The target was the chorismate mutase domain of the bifunctional chorismate mutase/prephenate dehydratase from Pseudomonas aeruginosa.

Target sequence: MADQDQLKALRLRIDSLDEKLLELISERARCAQDVARVKTQTLGEGEAPVFYRPEREAWVLKHIMQLNKGPLDNEEVARLFREIMSSCLALEQPLK

Starting minibinder sequence: NDDPEISEEDGKILLMVLVSKFERIKKSDEATAYSIKTVRHLKRHLRRLMRRLPADAVELQRESRELLRAYDELERELEEEYEEERRAAA

Here is the predicted structure of the unmutated complex.
Amino acid sequence: MADQDQLKALRLRIDSLDEKLLELISERARCAQDVARVKTQTLGEGEAPVFYRPEREAWVLKHIMQLNKGPLDNEEVARLFREIMSSCLALEQPLK
Amino acid sequence: NDDPEISEEDGKILLMVLVSKFERIKKSDEATAYSIKTVRHLKRHLRRLMRRLPADAVELQRESRELLRAYDELERELEEEYEEERRAAA
Repeated sequence: MADQDQLKALRLRIDSLDEKLLELISERARCAQDVARVKTQTLGEGEAPVFYRPEREAWVLKHIMQLNKGPLDNEEVARLFREIMSSCLALEQPLK
Repeated sequence: NDDPEISEEDGKILLMVLVSKFERIKKSDEATAYSIKTVRHLKRHLRRLMRRLPADAVELQRESRELLRAYDELERELEEEYEEERRAAA
């Protein structure tokens, strides 16, 4: 009985953390869209801009891995952030 | 070559990113003007990485050459599919 109450409390805490993660990821996505909008305003007419810079992604990943204190290792953290960054970049893709 | 040399550690991270982008484009299997332009853009960055890698980073140099060949093949495949779709739509 007490172990089940502990497990239920931990699940509720995880649910709360997942909601906060969603809020942060959504805010990051909106910032990425704003960055892309600013860069588009500076490009010449007649060419579709390429918004992706792999050096920027590599810098972000290195930065996050340097801040990482675990328990996930750097390989796991880098994988998670690559997915977040790729999803945010996909929101910048125009319809063809 | 006027690009500064990149450390082996930074080169590994940048190569990992370029591999990841290759895999996402190949999985999407969508031949559009945008995807072709994106592949060409990524190839330019990969070639720059290869120029910046230390000469003694032999394994990274080899992996980079293999990835560049994979990007070349993907570009050709997308271009062929894109042209076939344009002819079918005309």

All structures and binding effects described here were predicted by computation, and none was measured experimentally.

## Trial 1: I13Q

The starting design served as the first parent, the best design so far. I13Q replaced an isoleucine in binder helix 1 that lay against target A58, K62 and M65. Predicted affinity decreased sharply, and no reliable binding pose emerged. A polar amide probably suited this largely nonpolar patch poorly.

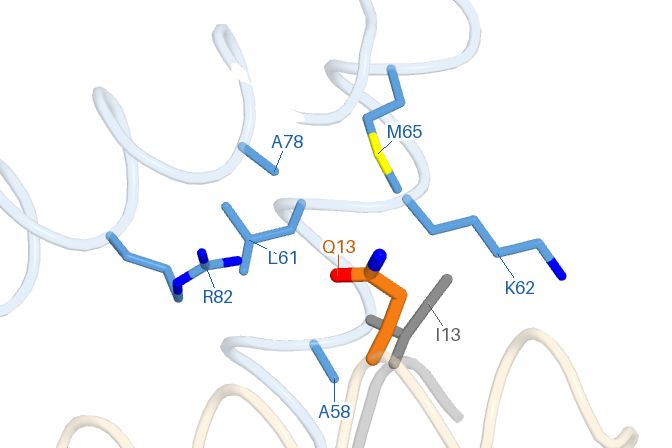
I13Q with target A58, L61, K62, M65, A78 and R82, showing the old side chain in gray, the new in orange and target residues in blue. Only one of the repeated predictions is pictured each time, with dashes for its possible hydrogen bonds; some don't hold up in repeat predictions, and the text doesn't count them.

## Trial 2: V17F

V17F enlarged a helix 1 residue that touched target P54, E57 and A58. The replacement was strongly disfavored by the calculation. The binder could not be placed with confidence, perhaps because the space that held valine was too small for an aromatic ring.

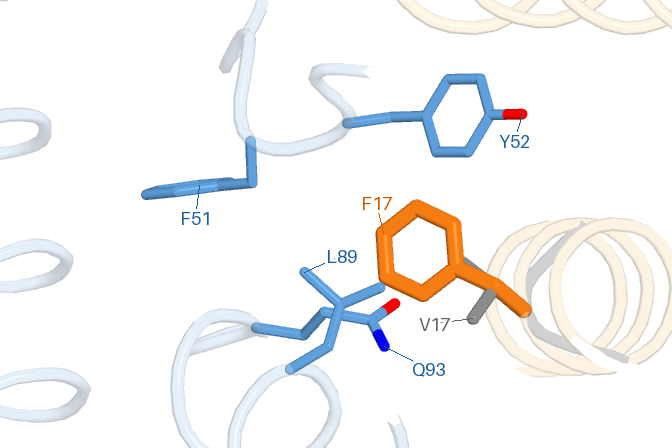
V17F, with the old binder laid onto the new pose, beside target F51, Y52, L89 and Q93.

## Trial 3: V17E, S20D, K21Y and T32Y

In the parent, V17 contacted target P54, E57 and A58, S20 grazed R82, and T32 had no lasting contact. K21 lay against target Y52, formed a salt bridge with E57 and hydrogen-bonded to S86. Together, V17E, S20D, K21Y and T32Y greatly underperformed in silico, leaving the pose uncertain. Placing a carboxylate near target E57 while removing its lysine partner was plausibly costly, although no replacement was isolated.

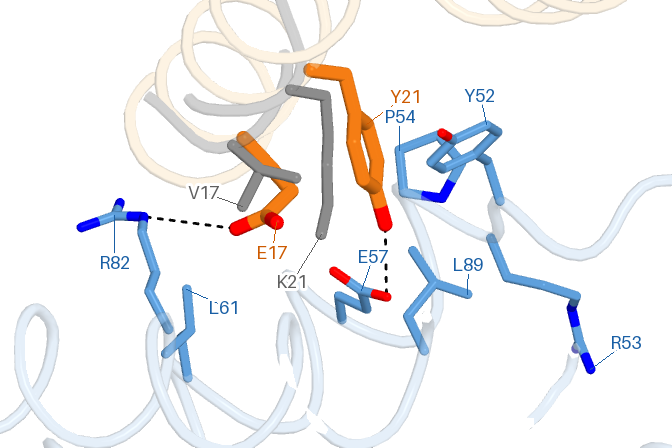
V17E and K21Y with target Y52, R53, P54, E57, L61, R82 and L89.

## Trial 4: I36Q and A70E

I36Q in helix 2 and A70E in helix 3 changed residues without steady target contacts. The pair was computed to be unfavorable and gave no dependable pose. Interface contacts did not explain this, though the polar side chains may have disturbed the binder's own packing.

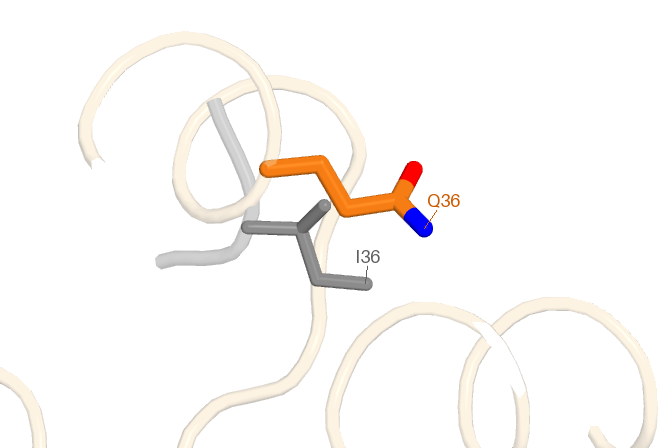
I36Q, with no target residue close enough to draw.

## Trial 5: D10W and H45N

D10W replaced a helix 1 aspartate that formed a salt bridge with target K62. H45N replaced a helix 2 histidine that touched target P54 and hydrogen-bonded to E55. Predicted affinity decreased, and the new contacts could not be assigned reliably. Disruption at either site could have been responsible.

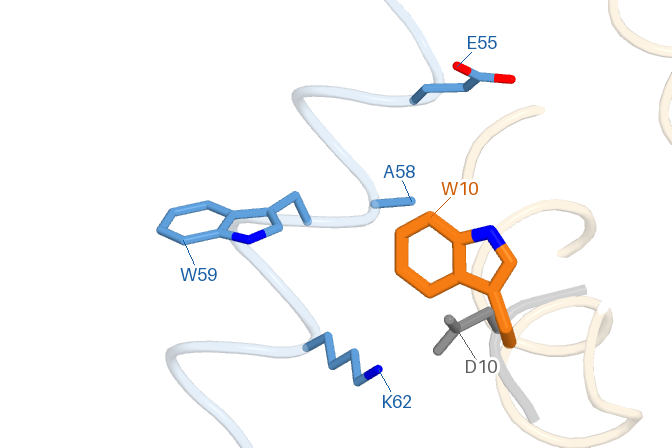
D10W with target E55, A58, W59 and K62.

## Trial 6: S64A and R76E

S64A and R76E altered helix 3 residues that did not engage the target. Predicted affinity was essentially unchanged, so the parent was kept. Neither new residue reached the target. Contacts appeared elsewhere, including binder T38 against target Y52, but brought no net benefit.

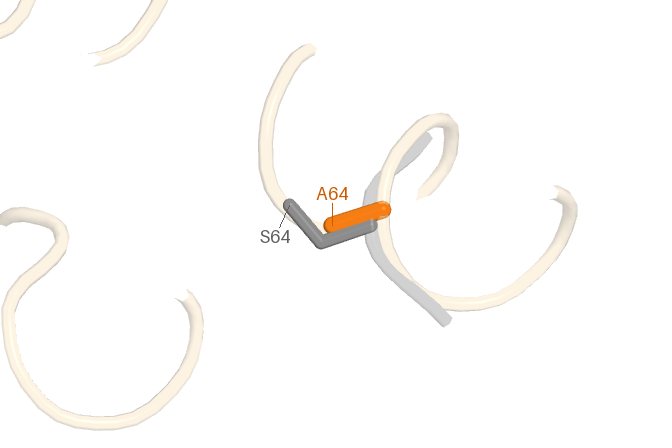
S64A, with no target residue within drawing distance.

## Trial 7: P4E

P4E replaced a loop proline that had no persistent target contact. It was computed to be neutral and was not retained. The glutamate likewise stayed off the interface, which probably explained the tolerance, although binder E30 gained a salt bridge with target K96.

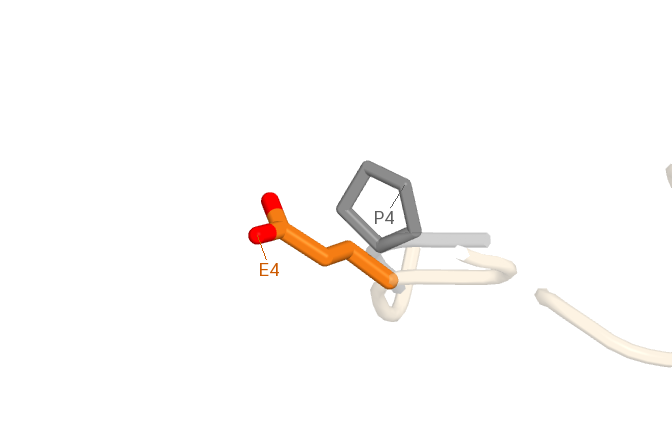
P4E, with no target residue near enough to show.

## Trial 8: T38V

T38V exchanged a hydroxyl for a methyl group at a helix 2 position lacking steady target contact in the parent. The variant outperformed the parent in silico and took its place. V38 rested against target Y52, as binder H41 now did, and binder Y34 reached target P94. Threonine had touched Y52 in trials 6 and 7 without benefit, suggesting that the gain came from offering the ring a fully nonpolar neighbor of similar size.

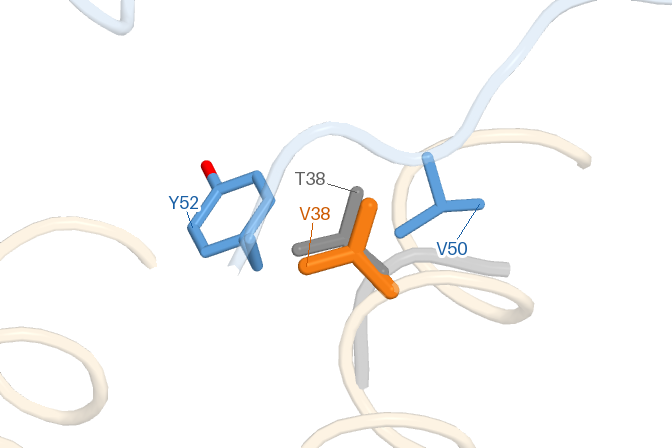
T38V with target V50 and Y52.

## Trial 9: D10E, I13F, M16E and H45F

In the new parent, D10 paired with target K62, and I13 touched A58, L61, K62 and M65. M16 lay along target R82, while H45 met P54 and hydrogen-bonded to E55. The combination of D10E, I13F, M16E and H45F was computed to be highly unfavorable, with no trustworthy pose. Crowding by F13 and loss of the H45 hydrogen bond were possible causes, but the effects could not be separated.

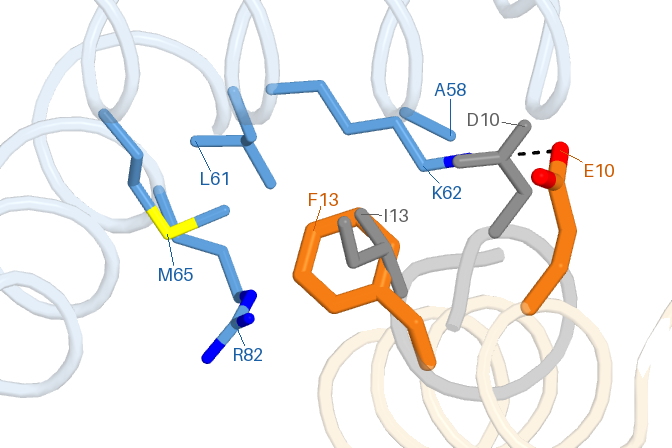
I13F and D10E with target A58, L61, K62, M65 and R82.

## Trial 10: R24H

R24H shortened a helix 1 side chain that leaned on target S86. The calculation showed no clear preference, and the parent stood. H24 made no steady target contact, while binder R48 gained a salt bridge with target E55. Either the arginine had contributed little or the new pairing offset its loss.

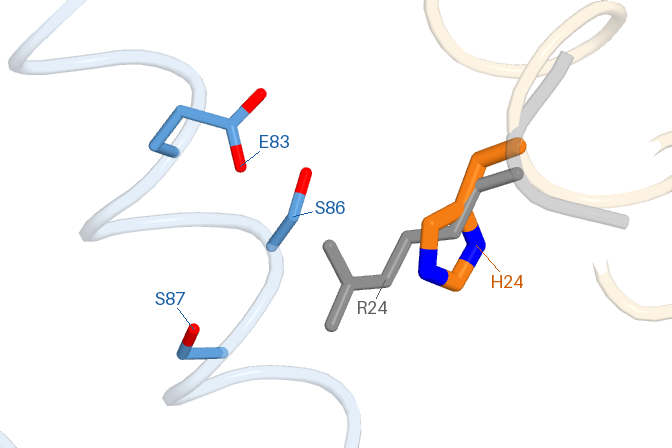
R24H with target E83, S86 and S87.

## Trial 11: L42M

L42M changed a helix 2 leucine seated against target Y52 and P54. The replacement was disfavored by the calculation. M42 kept both neighbors, but binder K21 lost its bonds to target E57 and S86, R24 gained a hydrogen bond to S86, and Y34 shifted from target P94 toward A48 and V50. The longer, more flexible methionine may have altered how the helices sat on the target.

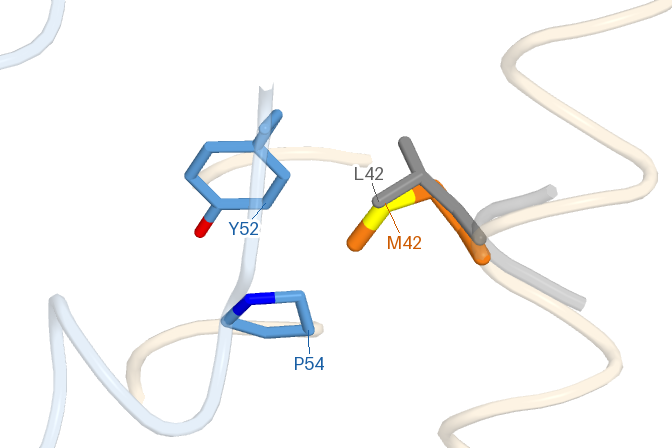
L42M with target Y52 and P54.

## Trial 12: S20D and E30G

S20D replaced a helix 1 serine that only brushed target R82 and S86, and E30G removed a loop glutamate in marginal contact with target K96. Predicted affinity increased, and both replacements were carried forward. D20 formed a salt bridge with target R82, whereas G30 made no lasting contact. Binder R24 took over from K21 in hydrogen-bonding to target S86.

The new charge pair was the likeliest cause, despite the proximity of D20 to target E57, but a contribution from glycine could not be excluded. The loss in trial 3, which also included S20D, therefore probably arose from the accompanying replacements.

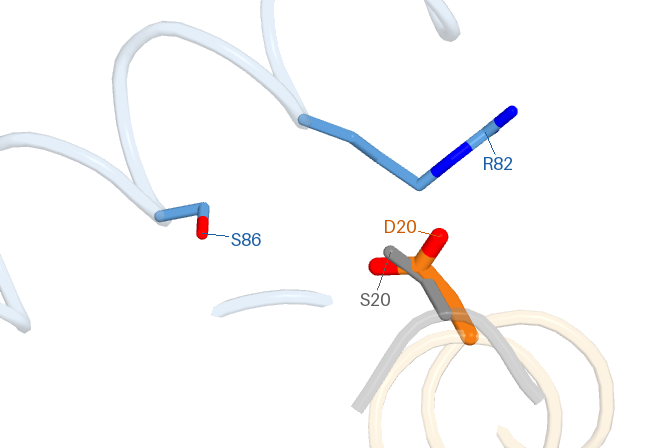
S20D with target R82 and S86.

## Trial 13: G11A, F22H, D29N and S35M

Of the residues changed by G11A, F22H, D29N and S35M, only the loop residue D29 approached the target, lightly touching K96. The set was slightly favored by the calculation and became the parent. Binder N29 and A31 made backbone-to-backbone hydrogen bonds with target K96 and P94, respectively, and binder E81 formed a salt bridge with K96. M35 skimmed target Y52 and Q93, while A11 and H22 stayed off the interface. Closer engagement of the target's C-terminal segment may have supplied the small gain, which could not be credited to any one replacement.

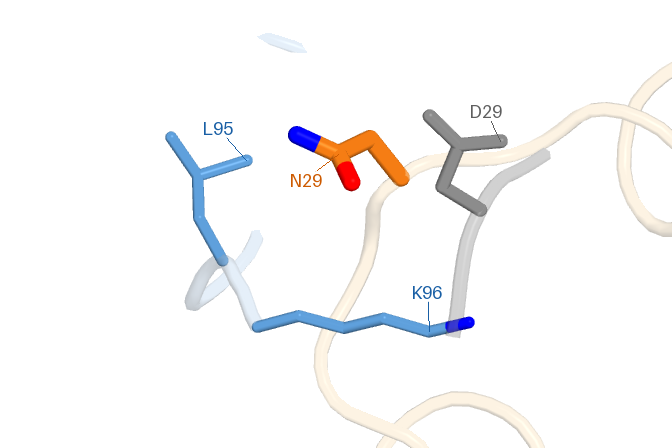
D29N, with the old binder laid onto the new pose, beside target L95 and K96.

## Trial 14: K21N, R24H, N29D and Q61R

In the parent, K21 touched target Y52 and paired with E57, and R24 bonded to target E83 and S86. N29 held the backbone of target K96, and Q61 had no steady contact. With K21N, R24H, N29D and Q61R, predicted affinity remained about level, and the parent was retained.

N21 stayed against target Y52 and hydrogen-bonded to E57. H24 hydrogen-bonded to target Y52 and the S86 backbone and touched L89 and A90. These contacts may have compensated for the lost salt bridges. D29 preserved the backbone bond to K96, which thus did not require asparagine.

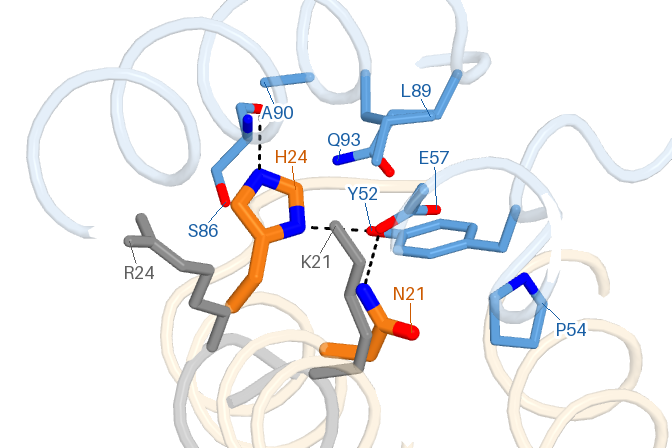
R24H and K21N with target Y52, P54, E57, S86, L89, A90 and Q93.

## The resulting design and the target's preferences

The best design came from trial 13 and carried G11A, S20D, F22H, D29N, E30G, S35M and T38V. It far outperformed the starting design in silico, and its interface was predicted with confidence.

Final sequence: NDDPEISEEDAKILLMVLVDKHERIKKSNGATAYMIKVVRHLKRHLRRLMRRLPADAVELQRESRELLRAYDELERELEEEYEEERRAAA

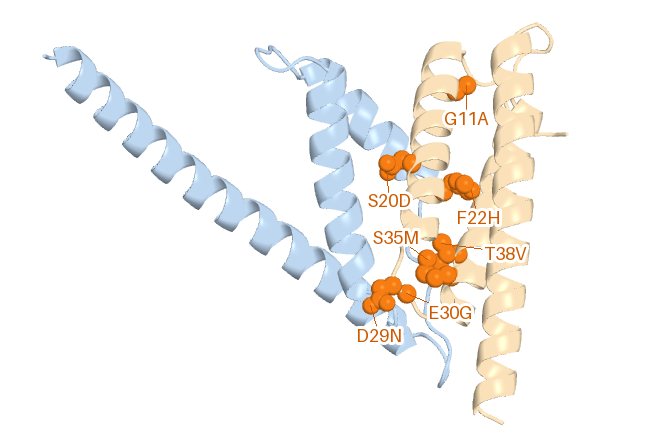
The whole final complex, with the target in pale blue, the binder in pale orange and side chains that differ from the start as orange spheres.

The predictions favored aliphatic side chains of moderate size at the center of the interface. Binder I13, L14, V17 and L18 covered the target helix from P54 to M65, while V38 and L42 met Y52, with valine at 38 the only gain traced to a single replacement. Alongside them, the rings of binder Y34, H41 and H45 combined packing with hydrogen bonds.

Around this center, the favored design placed complementary charges: binder D10, D20 and E81 faced target K62, R82 and K96, and binder K21 and R24 faced target E57 and E83. Hydrogen-bonding residues were tolerated together at 21 and 24, and the binder loop at 29 and 31 held the target's C-terminal segment largely through its backbone.

The calculations argued against glutamine at 13, phenylalanine at 17 and methionine at 42. Less directly, the combined replacements cautioned against bulk at 13, negative charge at 17, giving up D10 and H45, and making positions 36 and 70 polar.